The binder covers a patch of mixed charge on a winged helix DNA-binding domain-containing protein. Acidic residues at the end of a helix and in the following loop lie beside two short strands, with a lysine and an arginine on the other side of the patch.

Target sequence: MSGPLGDLDPVLTPPKRLAALAVLSNATTTDFTFLRDHLAVSDSDLSKQMAVLIDAEYVTATKSRGRGGSTTYKITRAGRNAFENHKRALERLIAG

Starting antibody Fv: VH: QVQLQESGPGLVKPSETLSLTCTVSGFDPSTKTVHWVRQAPGKGLEWLGVISIGGKTEYNTPFTSRLTISVDTSKNQFSLKLSSVTAADTAVYYCARMDNLSFDHWGQGTLVTVSS VL: EIVLTQSPDFQSVTPKEKVTITCRASQSVDDYLHWYQQKPDQSPKLLIKHASELESGIPSRFSGSGSGTDFTLTINSLEAEDAATYYCQQSDDRPYTFGQGTKLEIK

Modelled complex:
């Protein structure tokens, strides 16, 4: 896709993934519970959204020791760059 | 069970295009990246590139003008084309799945020899 | 691009000995440093991810440590099956890069 829409990152176009990466861009790391509550989403929805970010190489996940342990997310260098590029693309789109 | 398998012709003539396919199973190719890595005989591993979930490609610097990576998710296939090959492109070519920034599953590799 | 330098290039070792392989990055890669084992005529196999996390199914005699620029792979009690070439790899910044490899042989 070319033009202004072609500059948008399809991984970050959904608001939940954009918001998740915005939190991580600011905090560098966060845990599952905080992010779930901050975004006001279910466990399964957060898990699905974060899996897409991990698969895009924007985020890594580390589980604490033991079964049922908490998950900590960390933004990658690629994720920071993608977030900033997507922000710029959105600004251009909105400016007309 | 995650599996990756490379396939393609074992012999390619100089100046022609090397074309490979990586067929995957046990995961959804639209949700995880598969990277291409090669290894010249007796040498180390060299990252070639990737097609991201959103369709954006990134190639290692020496290959930017010659490499094309694509995906057909309906066929569970990733493809690699390397144009204008020379003997220096003789290598075992691997596809490898990335999970949480490490390569957790690799194909068996396919040897491509560039020779007249 | 980030250069990974392994040391040593080659080591001939006796079974049961402790083996240490180092990997030094030309700039910080945080903990995005992974170790692979490659036996002759086989594809690489992930051993250690994120500097120190043992991959499922890998024997506990393997361990990793380090962060930033200096990383170590340790085999606490070498077994004959551990004869292989070992590679470190960084995924902090593209292009992703591998160390030149460390070949272990059994005396």
């Amino acid at each position: 896709m070319s033009g202004p829409l072609g500059d948008l990152d399809p991984v970050l176009t959904p608001p939940k993934r954009l918001a998740a990466l915005a939190v991580l861009s600011n905090a560098t790391t966060t845990d599952f519970t905080f992010l779930r509550d901050h975004l006001a989403v279910s466990d399964s929805d957060l898990s699905k959204q974060m899996a897409v970010l991990i698969d895009a190489e924007y985020v890594t996940a580390t589980k604490s020791r033991g079964r049922g342990g908490s998950t900590t997310y960390k933004i990658t260098r690629a994720g920071r760059n993608a977030f900033e590029n997507h922000k710029r693309a959105l600004e251009r789109l909105i400016a007309g | 069970q995650v599996q990756l398998q490379e396939s393609g012709p074992g012999l390619v003539k100089p100046s022609e295009t090397l074309s490979l396919t990586c067929t995957v199973s046990g995961f959804d190719p639209s949700t995880k990246t598969v990277h291409w890595v090669r290894q010249a005989p007796g040498k180390g591993l060299e990252w070639l590139g990737v097609i991201s979930i959103g369709g954006k490609t990134e190639y290692n610097t020496p290959f930017t003008s010659r490499l094309t990576i694509s995906v057909d998710t309906s066929k569970n296939q990733f493809s690699l084309k390397l144009s204008s090959v020379t003997a220096a492109d003789t290598a075992v070519y691997y596809c490898a799945r990335m999970d949480n920034l490490s390569f957790d599953h690799w194909g068996q590799g396919t040897l491509v020899t560039v020779s007249s | 691009e980030i250069v990974l330098t392994q040391s040593p290039d080659f080591q001939s070792v006796t079974p049961k000995e402790k083996v240490t392989i180092t990997c030094r990055a030309s700039q910080s890669v945080d903990d995005y440093l992974h170790w692979y084992q490659q036996k002759p005529d086989q594809s690489p196999k992930l051993l250690i991810k994120h500097a120190s996390e043992l991959e499922s199914g890998i024997p506990s005699r393997f361990s990793g440590s380090g962060s930033g620029t200096d990383f170590t792979l340790t085999i606490n009690s070498l077994e004959a099956e551990d004869a292989a070439t070992y590679y470190c790899q960084q995924s902090d910044d593209r292009p992703y890069t591998f160390g030149q490899g460390t070949k272990l042989e059994i005396k």

Numbering is sequential along each chain, and binder residues are marked VH or VL. All structures here are models, and every verdict on binding comes from a computed assessment of the interface, not from an experiment. Each variant is built on and compared with the baseline, the best design so far.

## Variant 1

VH I53→D changes a residue that grazes target D55 and A56, while VL D30→E lengthens a salt-bridge partner of target K74. The pair is predicted to be strongly deleterious, and no reliable complex emerges. A new carboxylate near target D55 may be repelled, but the two effects cannot be separated.

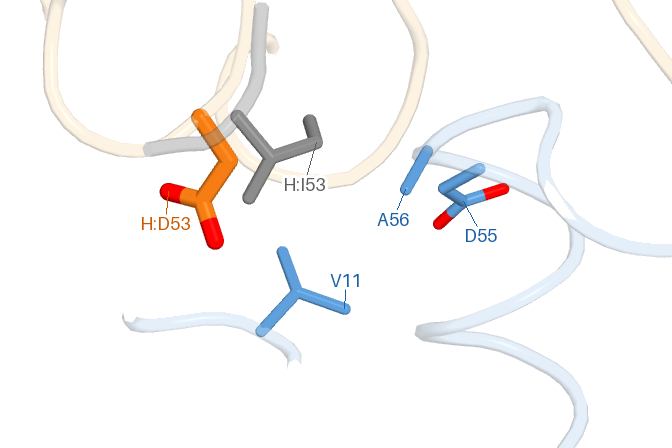
VH I53→D near target V11, D55 and A56, with the old side chain gray, the new one orange and target residues blue. Dashes in these pictures mark polar contacts in a single prediction; only those that persist from model to model count as bonds in the text.

## Variant 2

VH N100→I replaces an asparagine that rests against target I54, T60 and A61 and hydrogen-bonds to the A61 backbone. VL R94→K alters a salt-bridge partner of target E57. The prediction is strongly deleterious, with no dependable placement of the Fv. Isoleucine cannot form a side-chain hydrogen bond, though either substitution could be responsible.

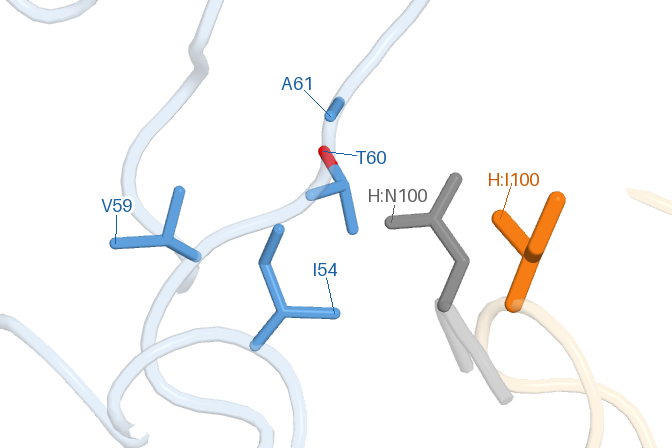
VH N100→I beside target I54, V59, T60 and A61.

## Variant 3

VL Y96→V removes a tyrosine that hydrogen-bonds to target E57. This alone is predicted to be highly deleterious, leaving the binding mode uncertain. Valine lacks both the hydroxyl and the ring, so lost bulk may matter as much as the lost bond.

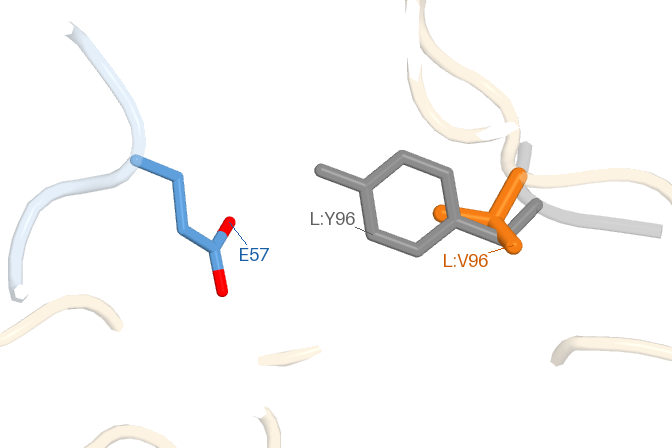
VL Y96→V and target E57.

## Variant 4

VL H50 lies against target T60, and VL H50→Y enlarges its ring. A strongly deleterious effect is predicted. There is no trustworthy complex to inspect, but tyrosine may be too long for the space beside the strand.

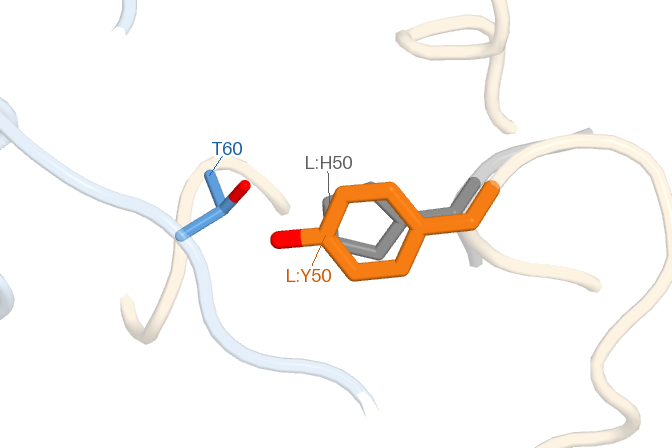
VL H50→Y next to target T60.

## Variant 5

VH N100→H puts an imidazole in place of the amide bonded to the target A61 backbone. It is predicted to be strongly deleterious, and the Fv finds no convincing position. Histidine can also hydrogen-bond, which suggests that the site depends on shape as well as polarity.

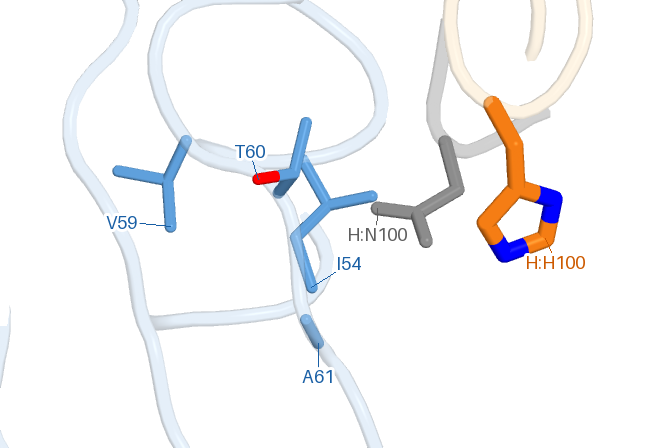
VH N100→H with target I54, V59, T60 and A61.

## Variant 6

VH I53→F brings an aromatic ring to a position in light contact with target D55 and A56. The predicted effect is severely deleterious, with no well-defined complex. Neither aspartate nor phenylalanine has helped here, so a modest aliphatic group may fit best, although only phenylalanine is tested alone.

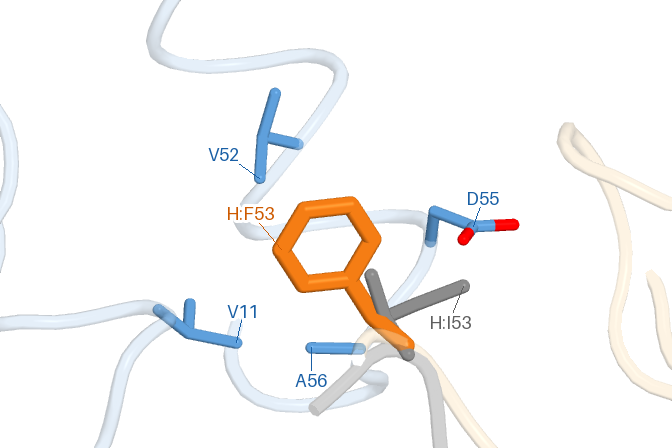
VH I53→F near target V11, V52, D55 and A56.

## Variant 7

VH T33→N exchanges a threonine that hydrogen-bonds to target E57 for another small polar residue. This is predicted to be strongly beneficial, and the variant becomes the baseline. Asparagine keeps the hydrogen bond and also settles against the glutamate. Its donor group sits one bond farther from the backbone, probably allowing a closer fit.

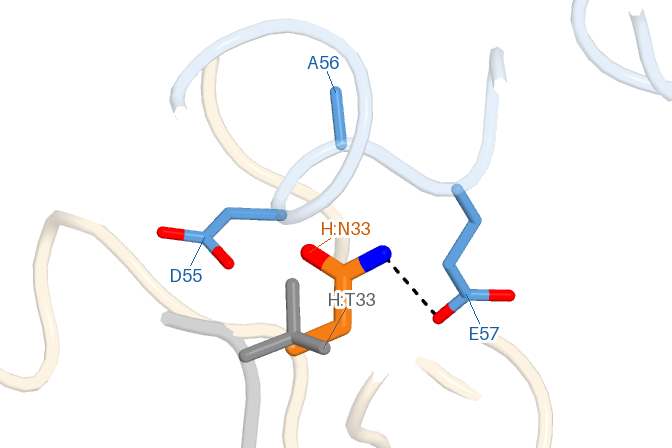
VH T33→N beside target D55, A56 and E57.

## Variant 8

VH N100→M removes the amide bonded to the target A61 backbone, and VL D92→W removes a salt bridge to target R77. Together they are predicted to be deleterious.

Methionine touches target I54 and makes a backbone hydrogen bond with D55, while tryptophan lies on target T60 and K74. The salt bridge from VL D31 to target K74 also disappears. The new packing apparently fails to repay the lost polar contacts.

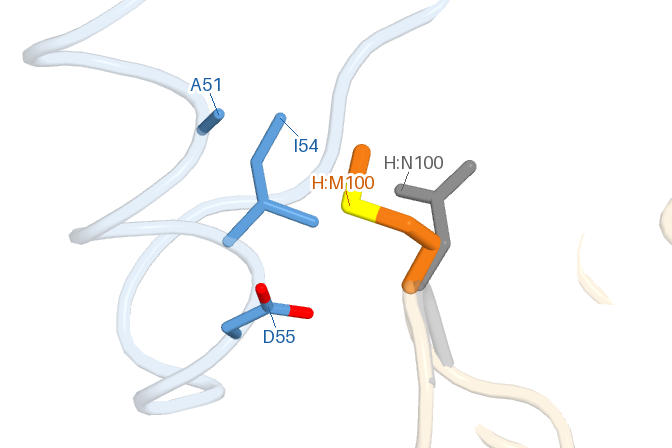
VH N100→M near target A51, I54 and D55, with the old binder superimposed on the new pose.

## Variant 9

VH G54→F adds a large side chain where glycine only brushes target P10. The substitution is predicted to be strongly deleterious. Yet the ring contacts target P10, V11 and V52, and VL Y32 gains a hydrogen bond to target T60, so the contacts do not explain the result. The loop may need glycine's backbone freedom.

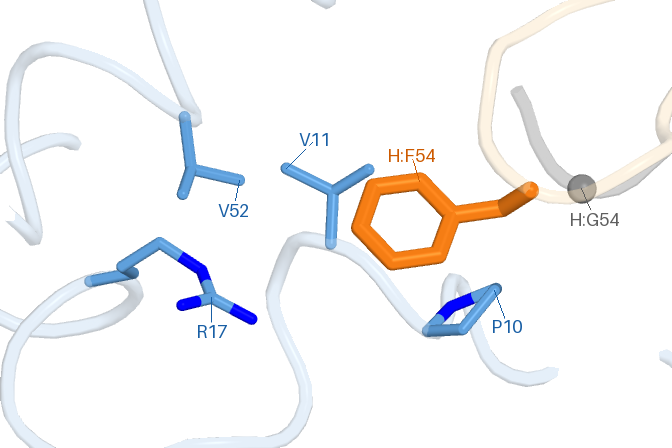
VH G54→F among target P10, V11, R17 and V52.

## Variant 10

VH N33→F replaces the asparagine that touches and hydrogen-bonds to target E57. The outcome is predicted to be highly deleterious, and no credible complex forms. A phenyl ring offers the carboxylate no conventional hydrogen-bond donor, which is a likely cause.

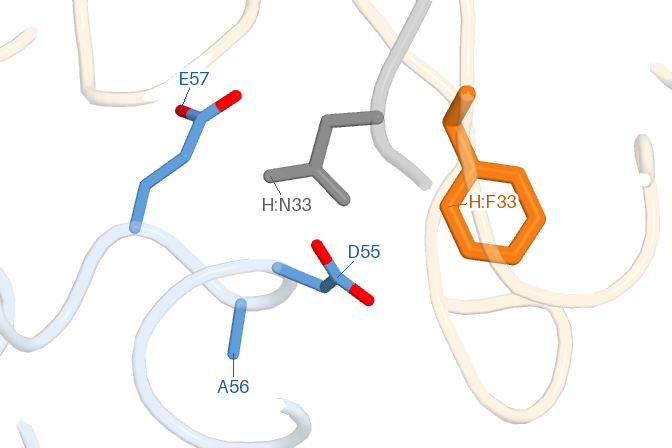
VH N33→F beside target D55, A56 and E57.

## Variant 11

VH T31→A trims a residue at the edge of target D55. VH N100→S shortens the one that meets target I54, T60 and the A61 backbone. This combination is predicted to be strongly deleterious.

Alanine keeps its marginal contact, but serine merely grazes target T60 and makes no bond to A61. Packing is also lost between VH K32 and target D55, and between VH L101 and target T76. Serine is plausibly too short, though the alanine may contribute.

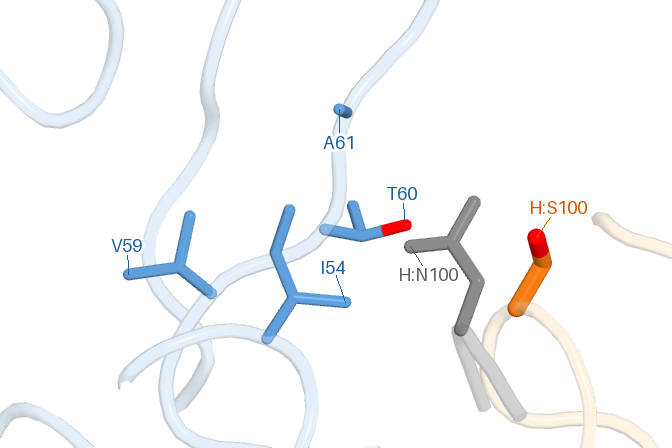
VH N100→S with target I54, V59, T60 and A61.

## Variant 12

VH L101→M changes a leucine lying across target E57, T60 and T76, and VL R94→K changes the arginine paired with target E57. The two are predicted to be beneficial, and both enter the baseline.

Methionine covers the same residues, while lysine only skims target E57 and A78. VL Y32 gains contact with target T76, and VL Y96 loses its hydrogen bond to target E57. Better packing around the flexible methionine may outweigh the polar losses, but neither substitution is isolated. Since lysine is tolerated here, VH N100→I becomes the likelier culprit in variant 2.

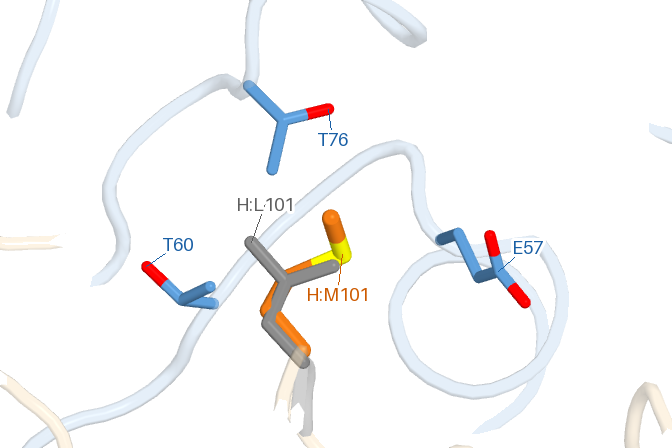
VH L101→M against target E57, T60 and T76.

## Variant 13

VH K32→E reverses the charge of a lysine salt-bridged to target D55. VL D92→Y replaces an aspartate that holds target R77 through a salt bridge and a backbone hydrogen bond. A strongly deleterious result is predicted.

The Fv shifts, glutamate sits near the like-charged target D55, and tyrosine simply leans on target R77. Poorer charge matching on both sides of the patch is the probable reason.

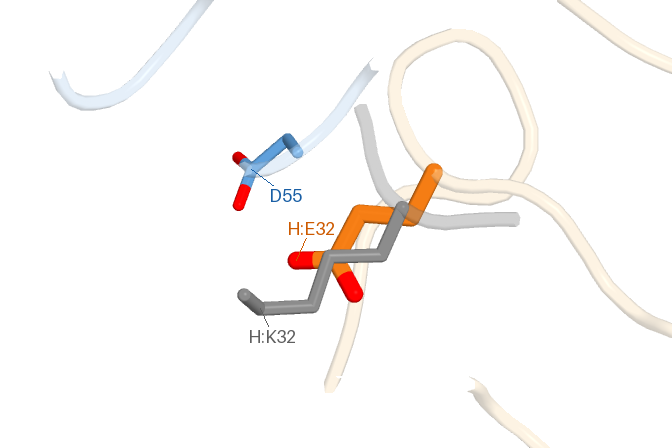
VH K32→E and target D55.

## Variant 14

VH N100→Y places a phenol where asparagine meets target I54, T60 and the A61 backbone. It is predicted to be severely deleterious, with no reliable binding geometry. Isoleucine, histidine, methionine, serine and tyrosine have all appeared here in poorer variants, alone or paired. This pattern suggests that asparagine has the right reach and shape to bond to the strand backbone.

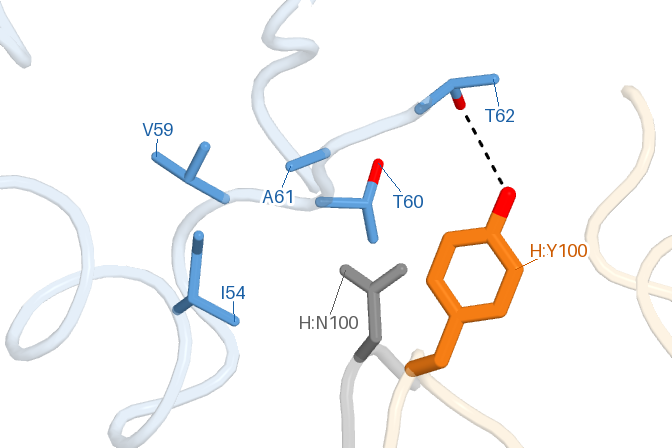
VH N100→Y near target I54, V59, T60, A61 and T62.

## Variant 15

VH S52→K and VH D104→V alter residues with no persistent target contact. The pair is predicted to be beneficial and is carried forward.

Neither new side chain steadily touches the target, but other contacts change. VH N33 gains a hydrogen bond to the target A56 backbone, VH K56 gains one to the target G6 backbone, and VH I53 closes onto target D55. VH D99 is no longer near that like charge. The substitutions may reshape the loops or suit the acidic surface by making VH more positive, and their separate shares are unknown.

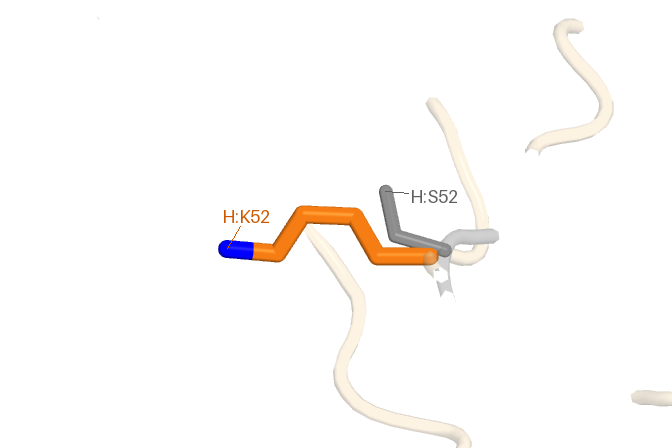
VH S52→K, with no target residue close enough to be drawn.

## Variant 16

VH N33→F removes the amide now bonded to target E57 and the A56 backbone, while VL D92→G deletes a side chain paired with target R77. The prediction is strongly deleterious.

Phenylalanine contacts target A56 and E57 without hydrogen bonds, and glycine hardly reaches target R77. VL Y32 gains packing with target T60, but the newly formed contacts of VH I53 and K56 vanish. As in variant 10, a ring seems a poor replacement for the amide, and the lost salt bridge may add to the cost.

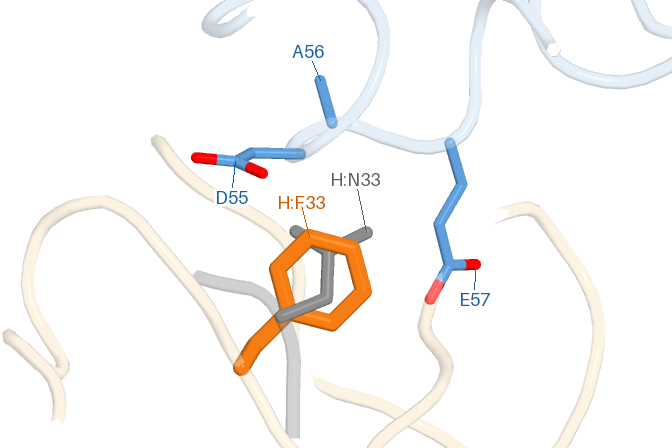
VH N33→F with target D55, A56 and E57.

## Variant 17

VL E53→T changes a residue with no lasting target contact, and VL K94→Y changes one that just reaches target A78. The pair is predicted to be neutral, so the baseline stands. Tyrosine rests on target A78 and VH K52 meets target Y58, but these contacts appear to add little overall.

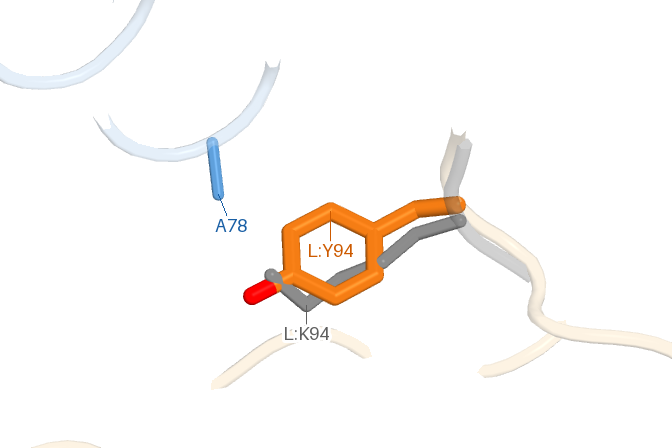
VL K94→Y beside target A78.

## The resulting design

The best design is variant 15, which carries VH T33→N, S52→K, L101→M and D104→V together with VL R94→K. Its interface is modelled with confidence, and its predicted binding is far better than that of the starting Fv.

Final sequences: VH: QVQLQESGPGLVKPSETLSLTCTVSGFDPSTKNVHWVRQAPGKGLEWLGVIKIGGKTEYNTPFTSRLTISVDTSKNQFSLKLSSVTAADTAVYYCARMDNMSFVHWGQGTLVTVSS VL: EIVLTQSPDFQSVTPKEKVTITCRASQSVDDYLHWYQQKPDQSPKLLIKHASELESGIPSRFSGSGSGTDFTLTINSLEAEDAATYYCQQSDDKPYTFGQGTKLEIK

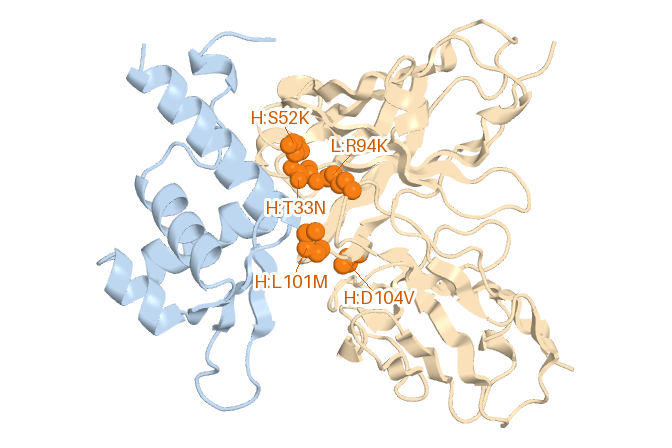
The whole final complex, with the target pale blue, the binder pale orange and side chains that differ from the start as orange spheres.

## What the predictions favor

At the centre of the site, the predictions favor compact hydrogen-bonding side chains. VH N33 and H35 engage target E57, with the asparagine also reaching the target A56 backbone, while VH N100 bonds to the target A61 backbone. Flexible nonpolar residues, VH M98 and M101, supply the packing around target E57.

On the flanks, the favored designs match charges: VH K32 faces target D55, VL D30 and D31 face target K74, and VL D92 and D93 face target R77. VH K52 and V104 are favored as a pair, apparently through indirect effects, and VL position 94 can do without its salt bridge.

The predictions argue against replacing either central asparagine, shrinking VL Y96 to valine, or placing acidic residues near target D55. They also disfavor large aromatic rings at VH positions 33, 53, 54 and 100 and at VL position 50. On this surface, well-placed polar groups are expected to be worth more than added bulk.